# Designing a minibinder against the sensor histidine kinase RcsC

The target was RcsC, a sensor histidine kinase from Nitrosocosmicus, represented by a sequence that may be a single domain of it.

Target sequence: MKLLAIDDNIDITRLVAEYCKREKIDCKEINDGEKGLFEIQKRHYDLILLDVAMPFYTGFDILRQLKKQGVRHKRIVILTGYNLKIEGIADYMDVGVREILKKPIGFDRFDMVVKSYLTNEKRPIHQEHK

The site combined a helix running past Asp11, Leu15, Glu18 and Arg22 with a loop from Lys103 to Gly106 and the helical Phe107, Asp108 and Phe110. Its partner was a 67-residue helical minibinder.

Starting binder sequence: LQELIEELDALASDPEISPEEVSEVFRRIMRRVARLGDIREKWRAVSAVYQILTNYSVLQDEYRRAQ

All structures and binding outcomes here came from computer prediction, and none was measured experimentally.

Initially, the binder's third helix made most of the contacts. Its Trp43 lay against the target's Leu15, Phe107 and Phe110 and hydrogen-bonded to the Ile105 backbone, while its Arg40 and Lys42 formed salt bridges with the target's Asp108 and Glu18, respectively. Each candidate carried mutations in the binder and was compared with the reference, the best design up to that point.

## 1. Phe26→Tyr, Lys42→Pro and Ser47→Arg

These mutations made the modelled interaction much weaker, and no reliable pose emerged. Lys42 had paired with the target's Glu18, whereas Phe26 only grazed its Asp11, and Ser47 its Pro104 and Ile105. Proline removed the charge and may have distorted helix 3, although the three effects could not be separated.

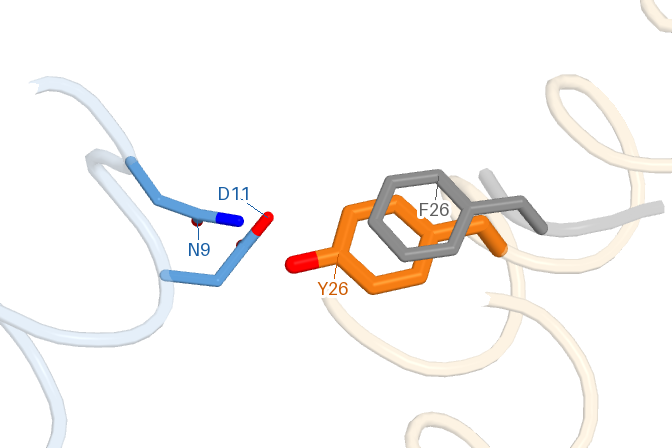
Phe26→Tyr is overlaid on the reference pose near the target's Asn9 and Asp11, with the old side chain gray, the new one orange and target residues blue. Dashes in these pictures mark polar contacts in a single prediction; the text follows the consensus of the predictions, so the two can differ.

## 2. Gln51→Leu

By the model, this candidate was more likely to bind, and it became the reference. In helix 3, Gln51 had scarcely reached the target's Pro104, but leucine packed against it, plausibly because a nonpolar side chain suits the proline ring. The binder's Tyr50 also shifted, giving up its hydrogen bond and packing with the target's Asn9 to rest on Lys103 and Pro104.

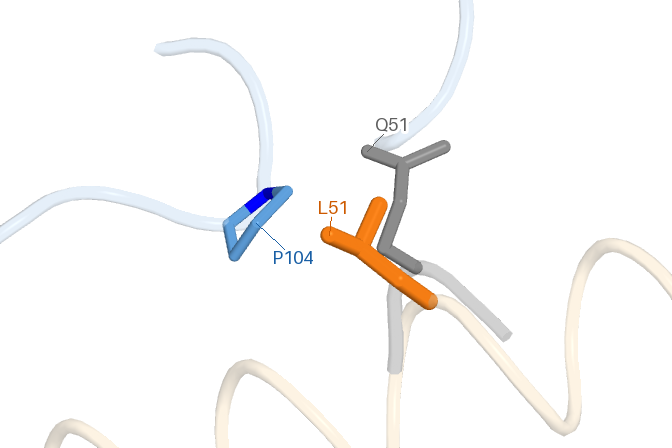
Gln51→Leu is shown with the target's Pro104.

## 3. Ile39→Leu, Lys42→Arg and Tyr50→Phe

The predicted interaction weakened, so the reference stood. Leu39 kept the target's Glu18 and Phe107 but exchanged Arg22 for Tyr19. Arg42 retained the salt bridge to Glu18 without lysine's packing, and Phe50 left the target's Lys103 and Pro104 for Asn9 and Asp11. The binder's Trp43 also lost contact with the target's Gly106, and its Arg40 approached the like-charged Arg22. Conservative mutations had together rearranged the interface.

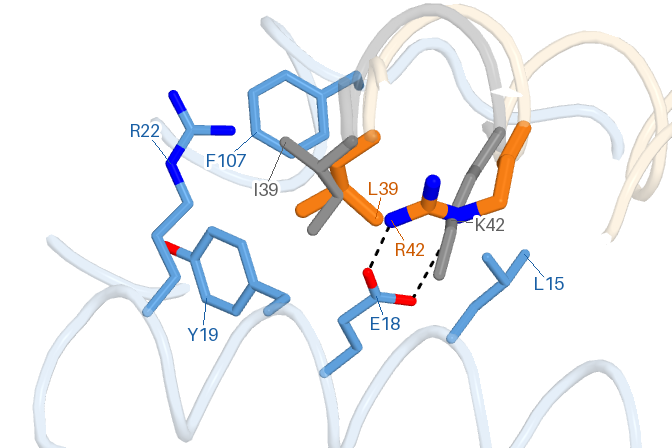
Ile39→Leu and Lys42→Arg appear with the target's Leu15, Glu18, Tyr19, Arg22 and Phe107.

## 4. Lys42→Ala

This mutation left the binder far less likely to bind, by the model, with no dependable pose. Lysine had offered the target's Glu18 both a positive charge and a hydrocarbon stem to pack against. Alanine could supply neither, suggesting that this reference relied on the pairing.

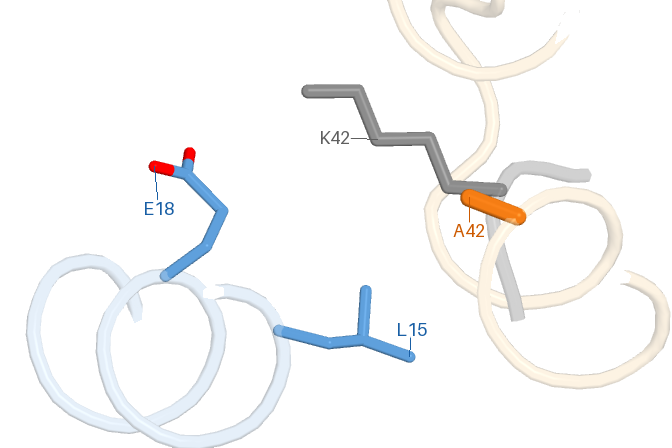
Lys42→Ala is drawn beside the target's Leu15 and Glu18.

## 5. Met30→Gln, Ile39→Phe and Tyr50→Leu

Predicted binding was much weaker. In helix 2, Gln30 only brushed the target's Asp11, against which methionine had packed. Phe39 added the target's Leu15 and Tyr19 to isoleucine's contacts, while Leu50 moved from Lys103 and Pro104 to Asp11 and Ile12. Broader contact at position 39 thus did not guarantee a better design.

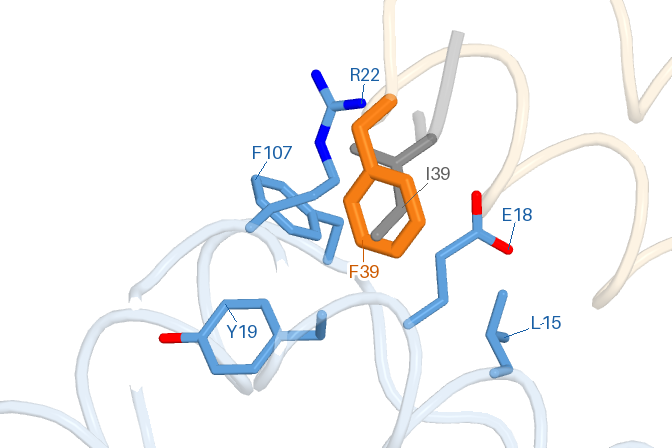
Ile39→Phe is shown among the target's Leu15, Glu18, Tyr19, Arg22 and Phe107.

## 6. Ile39→Arg, Ser47→Glu and Leu51→Arg

The modelled interaction became far weaker, and the binder could not be placed with confidence. Ile39 had packed against the target's Glu18, Arg22 and Phe107, and Leu51 against its Pro104, which Ser47 grazed. Introducing charges beside these partly nonpolar surfaces probably carried a cost, since charged groups resist losing their surrounding water.

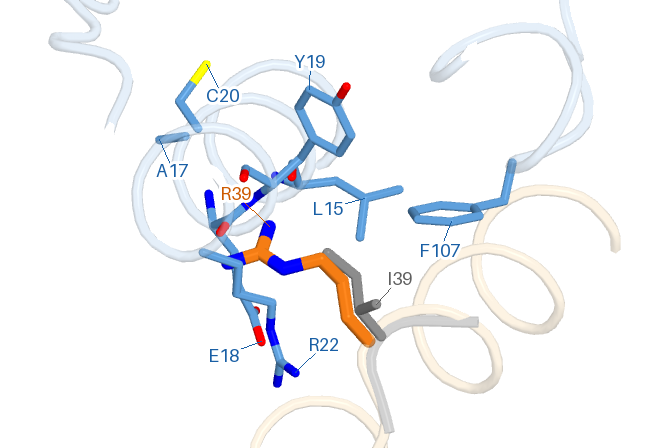
Ile39→Arg is overlaid on the reference pose near the target's Glu18, Tyr19, Arg22 and Phe107.

## 7. Glu6→Asp

Predicted binding was essentially unchanged, and the mutation was not kept. Neither acid at this helix 1 position made steady contact with the target, consistent with the shorter side chain having little effect.

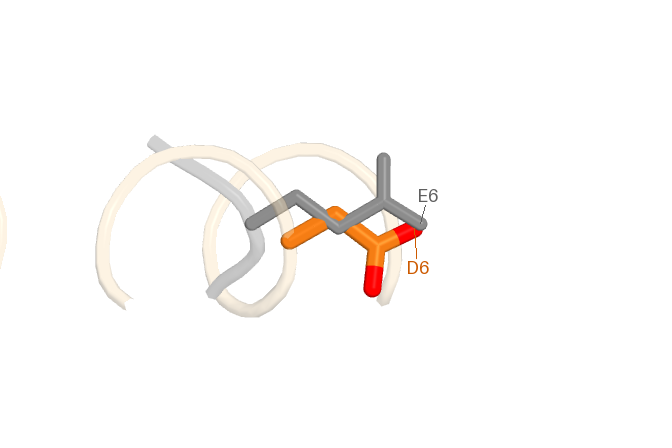
Glu6→Asp is shown with no target residue close enough to draw.

## 8. Met30→Leu, Ile39→Met and Tyr50→Ala

The model rated this candidate much less likely to bind and gave no trustworthy pose. Met30 had packed on the target's Asp11, Ile39 on its Glu18, Arg22 and Phe107, and Tyr50 on its Lys103 and Pro104. The first two mutations altered shape while remaining nonpolar, and the third removed an entire ring. Any of them could have loosened the fit.

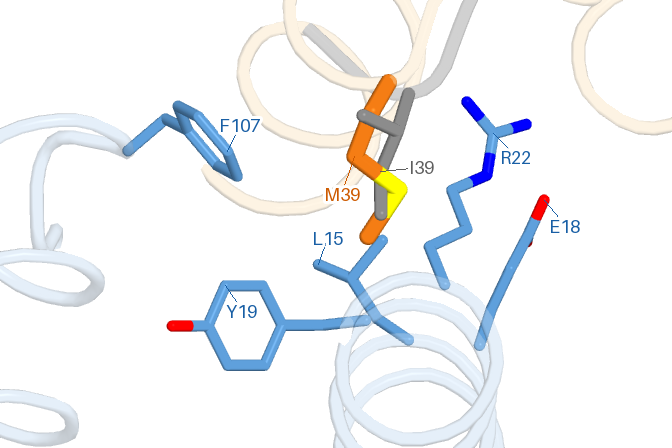
Ile39→Met appears with the target's Leu15, Glu18, Tyr19, Arg22 and Phe107.

## 9. Lys42→Gln, Val46→Ile and Ser47→Pro

Modelled binding weakened sharply, leaving the pose uncertain. Glutamine could not reproduce the salt bridge to the target's Glu18, and isoleucine added bulk where Val46 met its Leu15. Proline, which lacks a backbone amide hydrogen, may also have disrupted helix 3 opposite the target's loop.

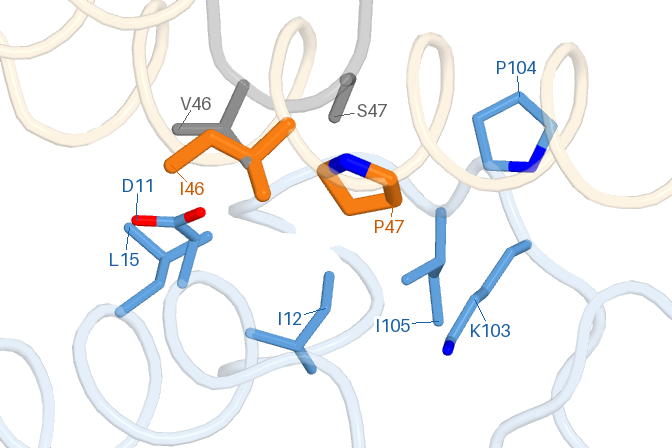
Val46→Ile and Ser47→Pro are drawn with the target's Asp11, Ile12, Leu15, Pro104 and Ile105.

## 10. Arg40→Tyr, Val46→Ala and Tyr50→Arg

Binding became far less likely, by the model, and no convincing pose was found. Arg40 had packed on the target's Phe107 while pairing with Asp108, a salt bridge that tyrosine cannot form. Ala46 offered less surface to the target's Leu15, and Arg50 put a positive charge where tyrosine had met its Lys103. Each was a plausible liability.

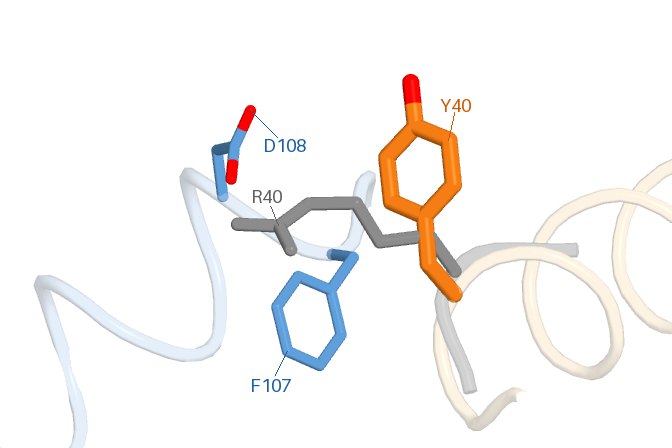
Arg40→Tyr is overlaid on the reference pose beside the target's Phe107 and Asp108.

## 11. Ile17→Val, Phe26→Arg and Asn55→Arg

The modelled interaction grew stronger, and all three mutations entered the reference. Phe26 in helix 2 had only skimmed the target's Asp11, whereas arginine formed a salt bridge with it. Loop position 17 and helix 3 position 55 made no steady target contact before or after. The new charge pair was the likeliest explanation, although it was not tested alone.

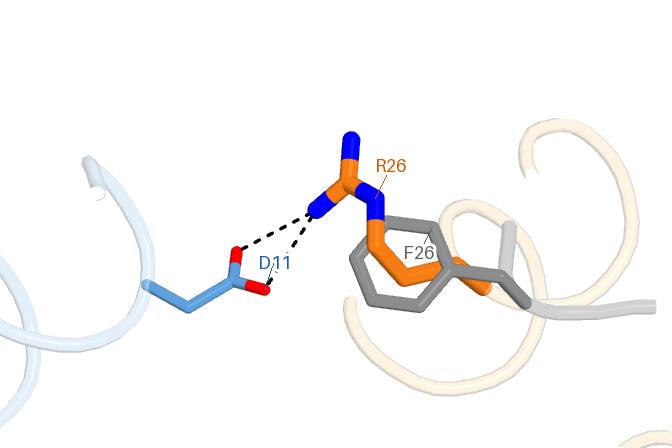
Phe26→Arg is shown with the target's Asp11.

## 12. Ile39→Phe, Arg40→Asn and Tyr50→Leu

This combination greatly weakened predicted binding. Phe39 again extended to the target's Leu15 and Tyr19, but Asn40 lost the salt bridge to Asp108 and hardly reached Phe107. Leu50 left the target's Lys103 and Pro104 for Ile12. Candidate 5 shared both Phe39 and Leu50, casting suspicion on that pair without distinguishing between them.

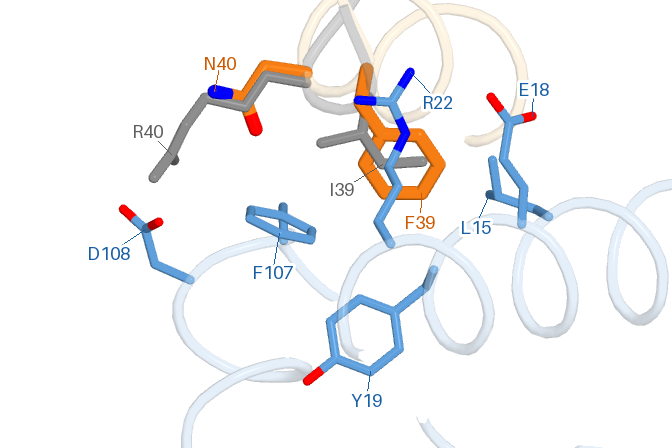
Ile39→Phe and Arg40→Asn appear with the target's Leu15, Glu18, Tyr19, Arg22, Phe107 and Asp108.

## 13. Arg40→Met, Val46→Arg and Tyr50→His

By the model, the chance of binding fell steeply, and the pose was unresolved. Methionine lacked the charge needed to pair with the target's Asp108. Val46, by then packed on the target's Asp11 as well as Leu15, gave way to an arginine that may have been too large. Histidine offered a smaller, more polar ring to the target's Lys103 and Pro104.

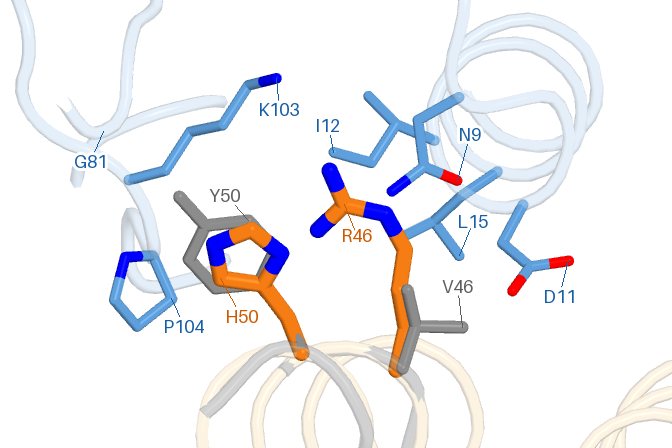
Tyr50→His and Val46→Arg are overlaid on the reference pose near the target's Asp11, Leu15, Lys103 and Pro104.

## 14. Lys42→Ala, Ser57→Ala and Val58→Arg

Predicted binding strengthened, making this candidate the reference. Ala42 gave up the salt bridge to the target's Glu18 and only lightly touched Leu15, while positions 57 and 58, farther along helix 3, remained without steady target contact. These contacts did not explain the gain.

Lys42→Ala alone had been very damaging in candidate 4, but its context had changed. Lys42 no longer packed on Glu18, and the binder's Arg26 supplied another salt bridge, perhaps making the lysine dispensable. Ala57 and Arg58 might also have stabilized the helix, since both favor it more than the residues they replaced.

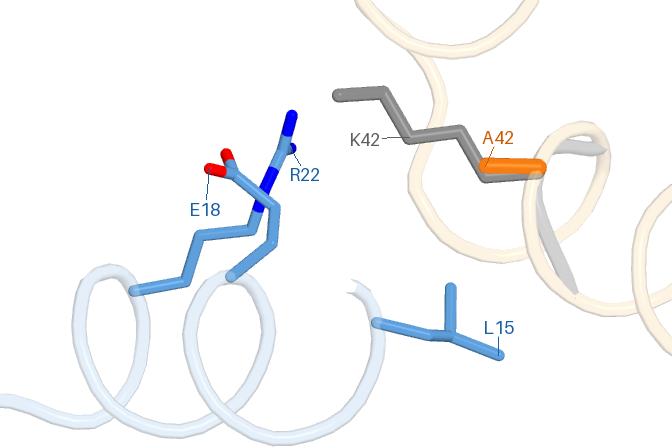
Lys42→Ala is drawn with the target's Leu15, Glu18 and Arg22.

## 15. Glu24→Ala

The modelled interaction stayed about as strong, and the reference was retained. Neither side chain at this helix 2 position steadily touched the target. The binder's Trp43 gained packing with the target's Tyr19, without evident benefit.

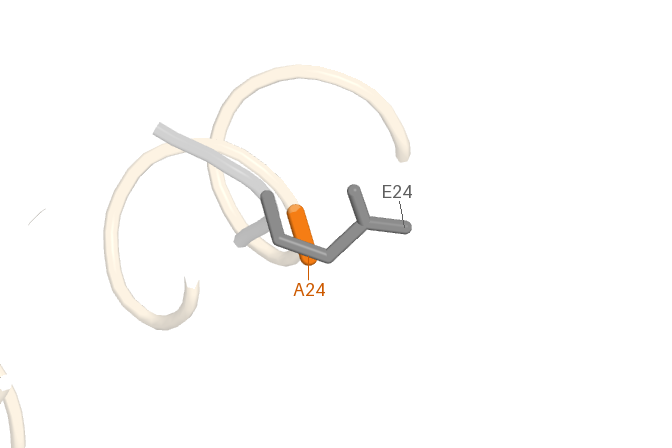
Glu24→Ala is shown without target residues, none being near enough to draw.

## 16. Leu36→Lys, Trp43→Leu and Leu51→Ile

This candidate was much less likely to bind, by the model, and had no reliable pose. Trp43 had spanned the target's Leu15, Gly106, Phe107 and Phe110 and hydrogen-bonded to the Ile105 backbone. Leucine has neither that breadth nor a side-chain hydrogen-bond donor, making it the leading suspect. However, Lys36 also placed a positive charge in a loop near the target's Arg22, and Ile51 changed the shape presented to its Pro104.

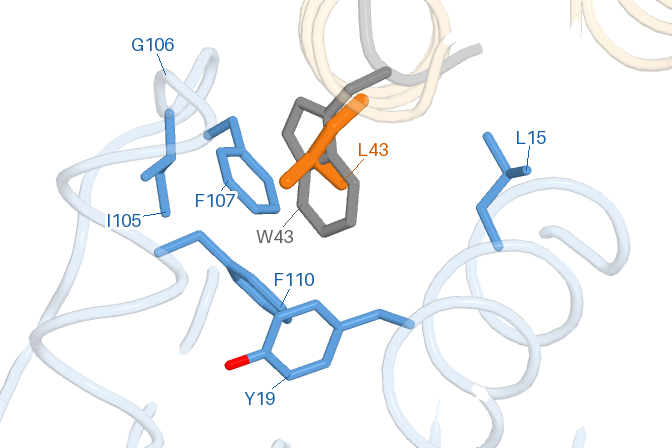
Trp43→Leu appears among the target's Leu15, Tyr19, Ile105, Gly106, Phe107 and Phe110.

## 17. Ile39→Lys

On its own, this mutation made predicted binding far weaker and left no credible pose. Isoleucine had nestled against the target's Glu18, Arg22 and Phe107. Although lysine might have paired with Glu18, the result suggested that compact nonpolar packing mattered more, and that a positive charge near Arg22 was unfavorable.

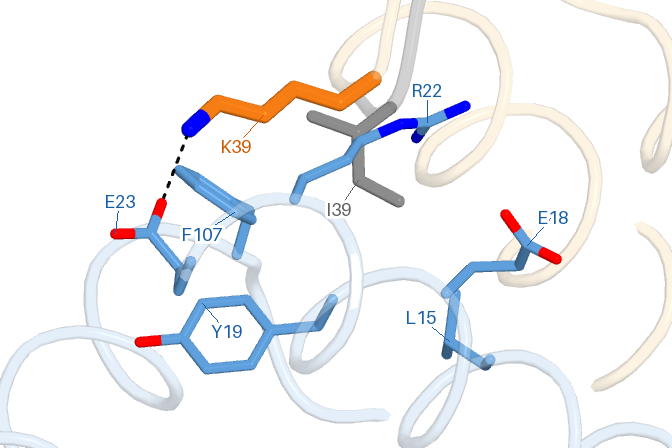
Ile39→Lys is shown with the target's Leu15, Glu18, Tyr19, Arg22 and Phe107.

## 18. Arg26→Tyr, Ile39→Tyr and Ser47→Val

The modelled interaction weakened drastically, with no secure placement of the binder. Tyr26 could not maintain the salt bridge to the target's Asp11, and Tyr39 brought a large ring to the space by its Glu18, Arg22 and Phe107. Val47 added a branched side chain where serine had grazed the target's Pro104 and Ile105. Lost charge pairing and crowding may both have contributed.

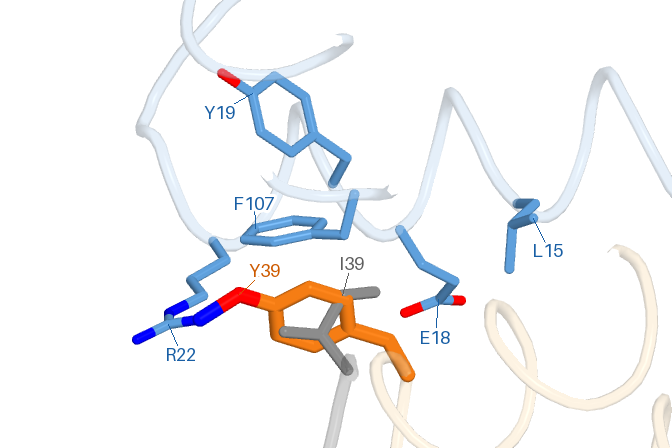
Ile39→Tyr is drawn with the target's Leu15, Glu18, Tyr19, Arg22 and Phe107.

## The final design and what the target favored

Candidate 14 was the best overall, with a confidently modelled interface and much stronger predicted binding than the starting design. It carried Ile17→Val, Phe26→Arg, Lys42→Ala, Gln51→Leu, Asn55→Arg, Ser57→Ala and Val58→Arg.

Final binder sequence: LQELIEELDALASDPEVSPEEVSEVRRRIMRRVARLGDIREAWRAVSAVYLILTRYARLQDEYRRAQ

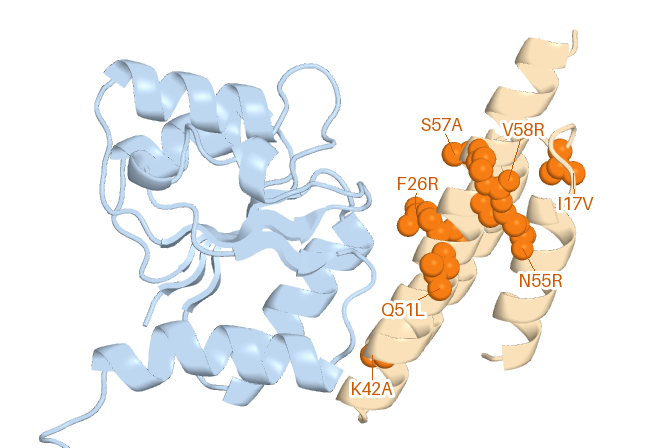
The final complex shows the target in pale blue, the binder in pale orange and side chains differing from the start as orange spheres.

The predictions favored a nonpolar center on the binder's third helix. Trp43 supplied a broad ring against the target's Leu15, Phe107 and Phe110 and a hydrogen bond to its Ile105 backbone. Compact, branched side chains suited position 39, by the target's Arg22 and Phe107, and position 46, by its Asp11 and Leu15. Tyrosine at 50 and leucine at 51 covered the target's Pro104. Single mutations supported Ile39 and Leu51 directly, while the other preferences rested on contacts and combined mutations.

Around this center, the predictions favored binder arginines at 26 and 40, opposite the target's Asp11 and Asp108. The binder's Met30 also packed on Asp11, and its Gly37 backbone hydrogen-bonded to the target's Arg22. Pairing Lys42 with the target's Glu18 mattered in an early design but was dispensable in the final one.

The predictions argued most clearly against lysine at binder position 39. With less certainty, they also discouraged aromatic rings there, proline within helix 3, replacement of Trp43, Val46 or Tyr50, and loss of either arginine salt bridge.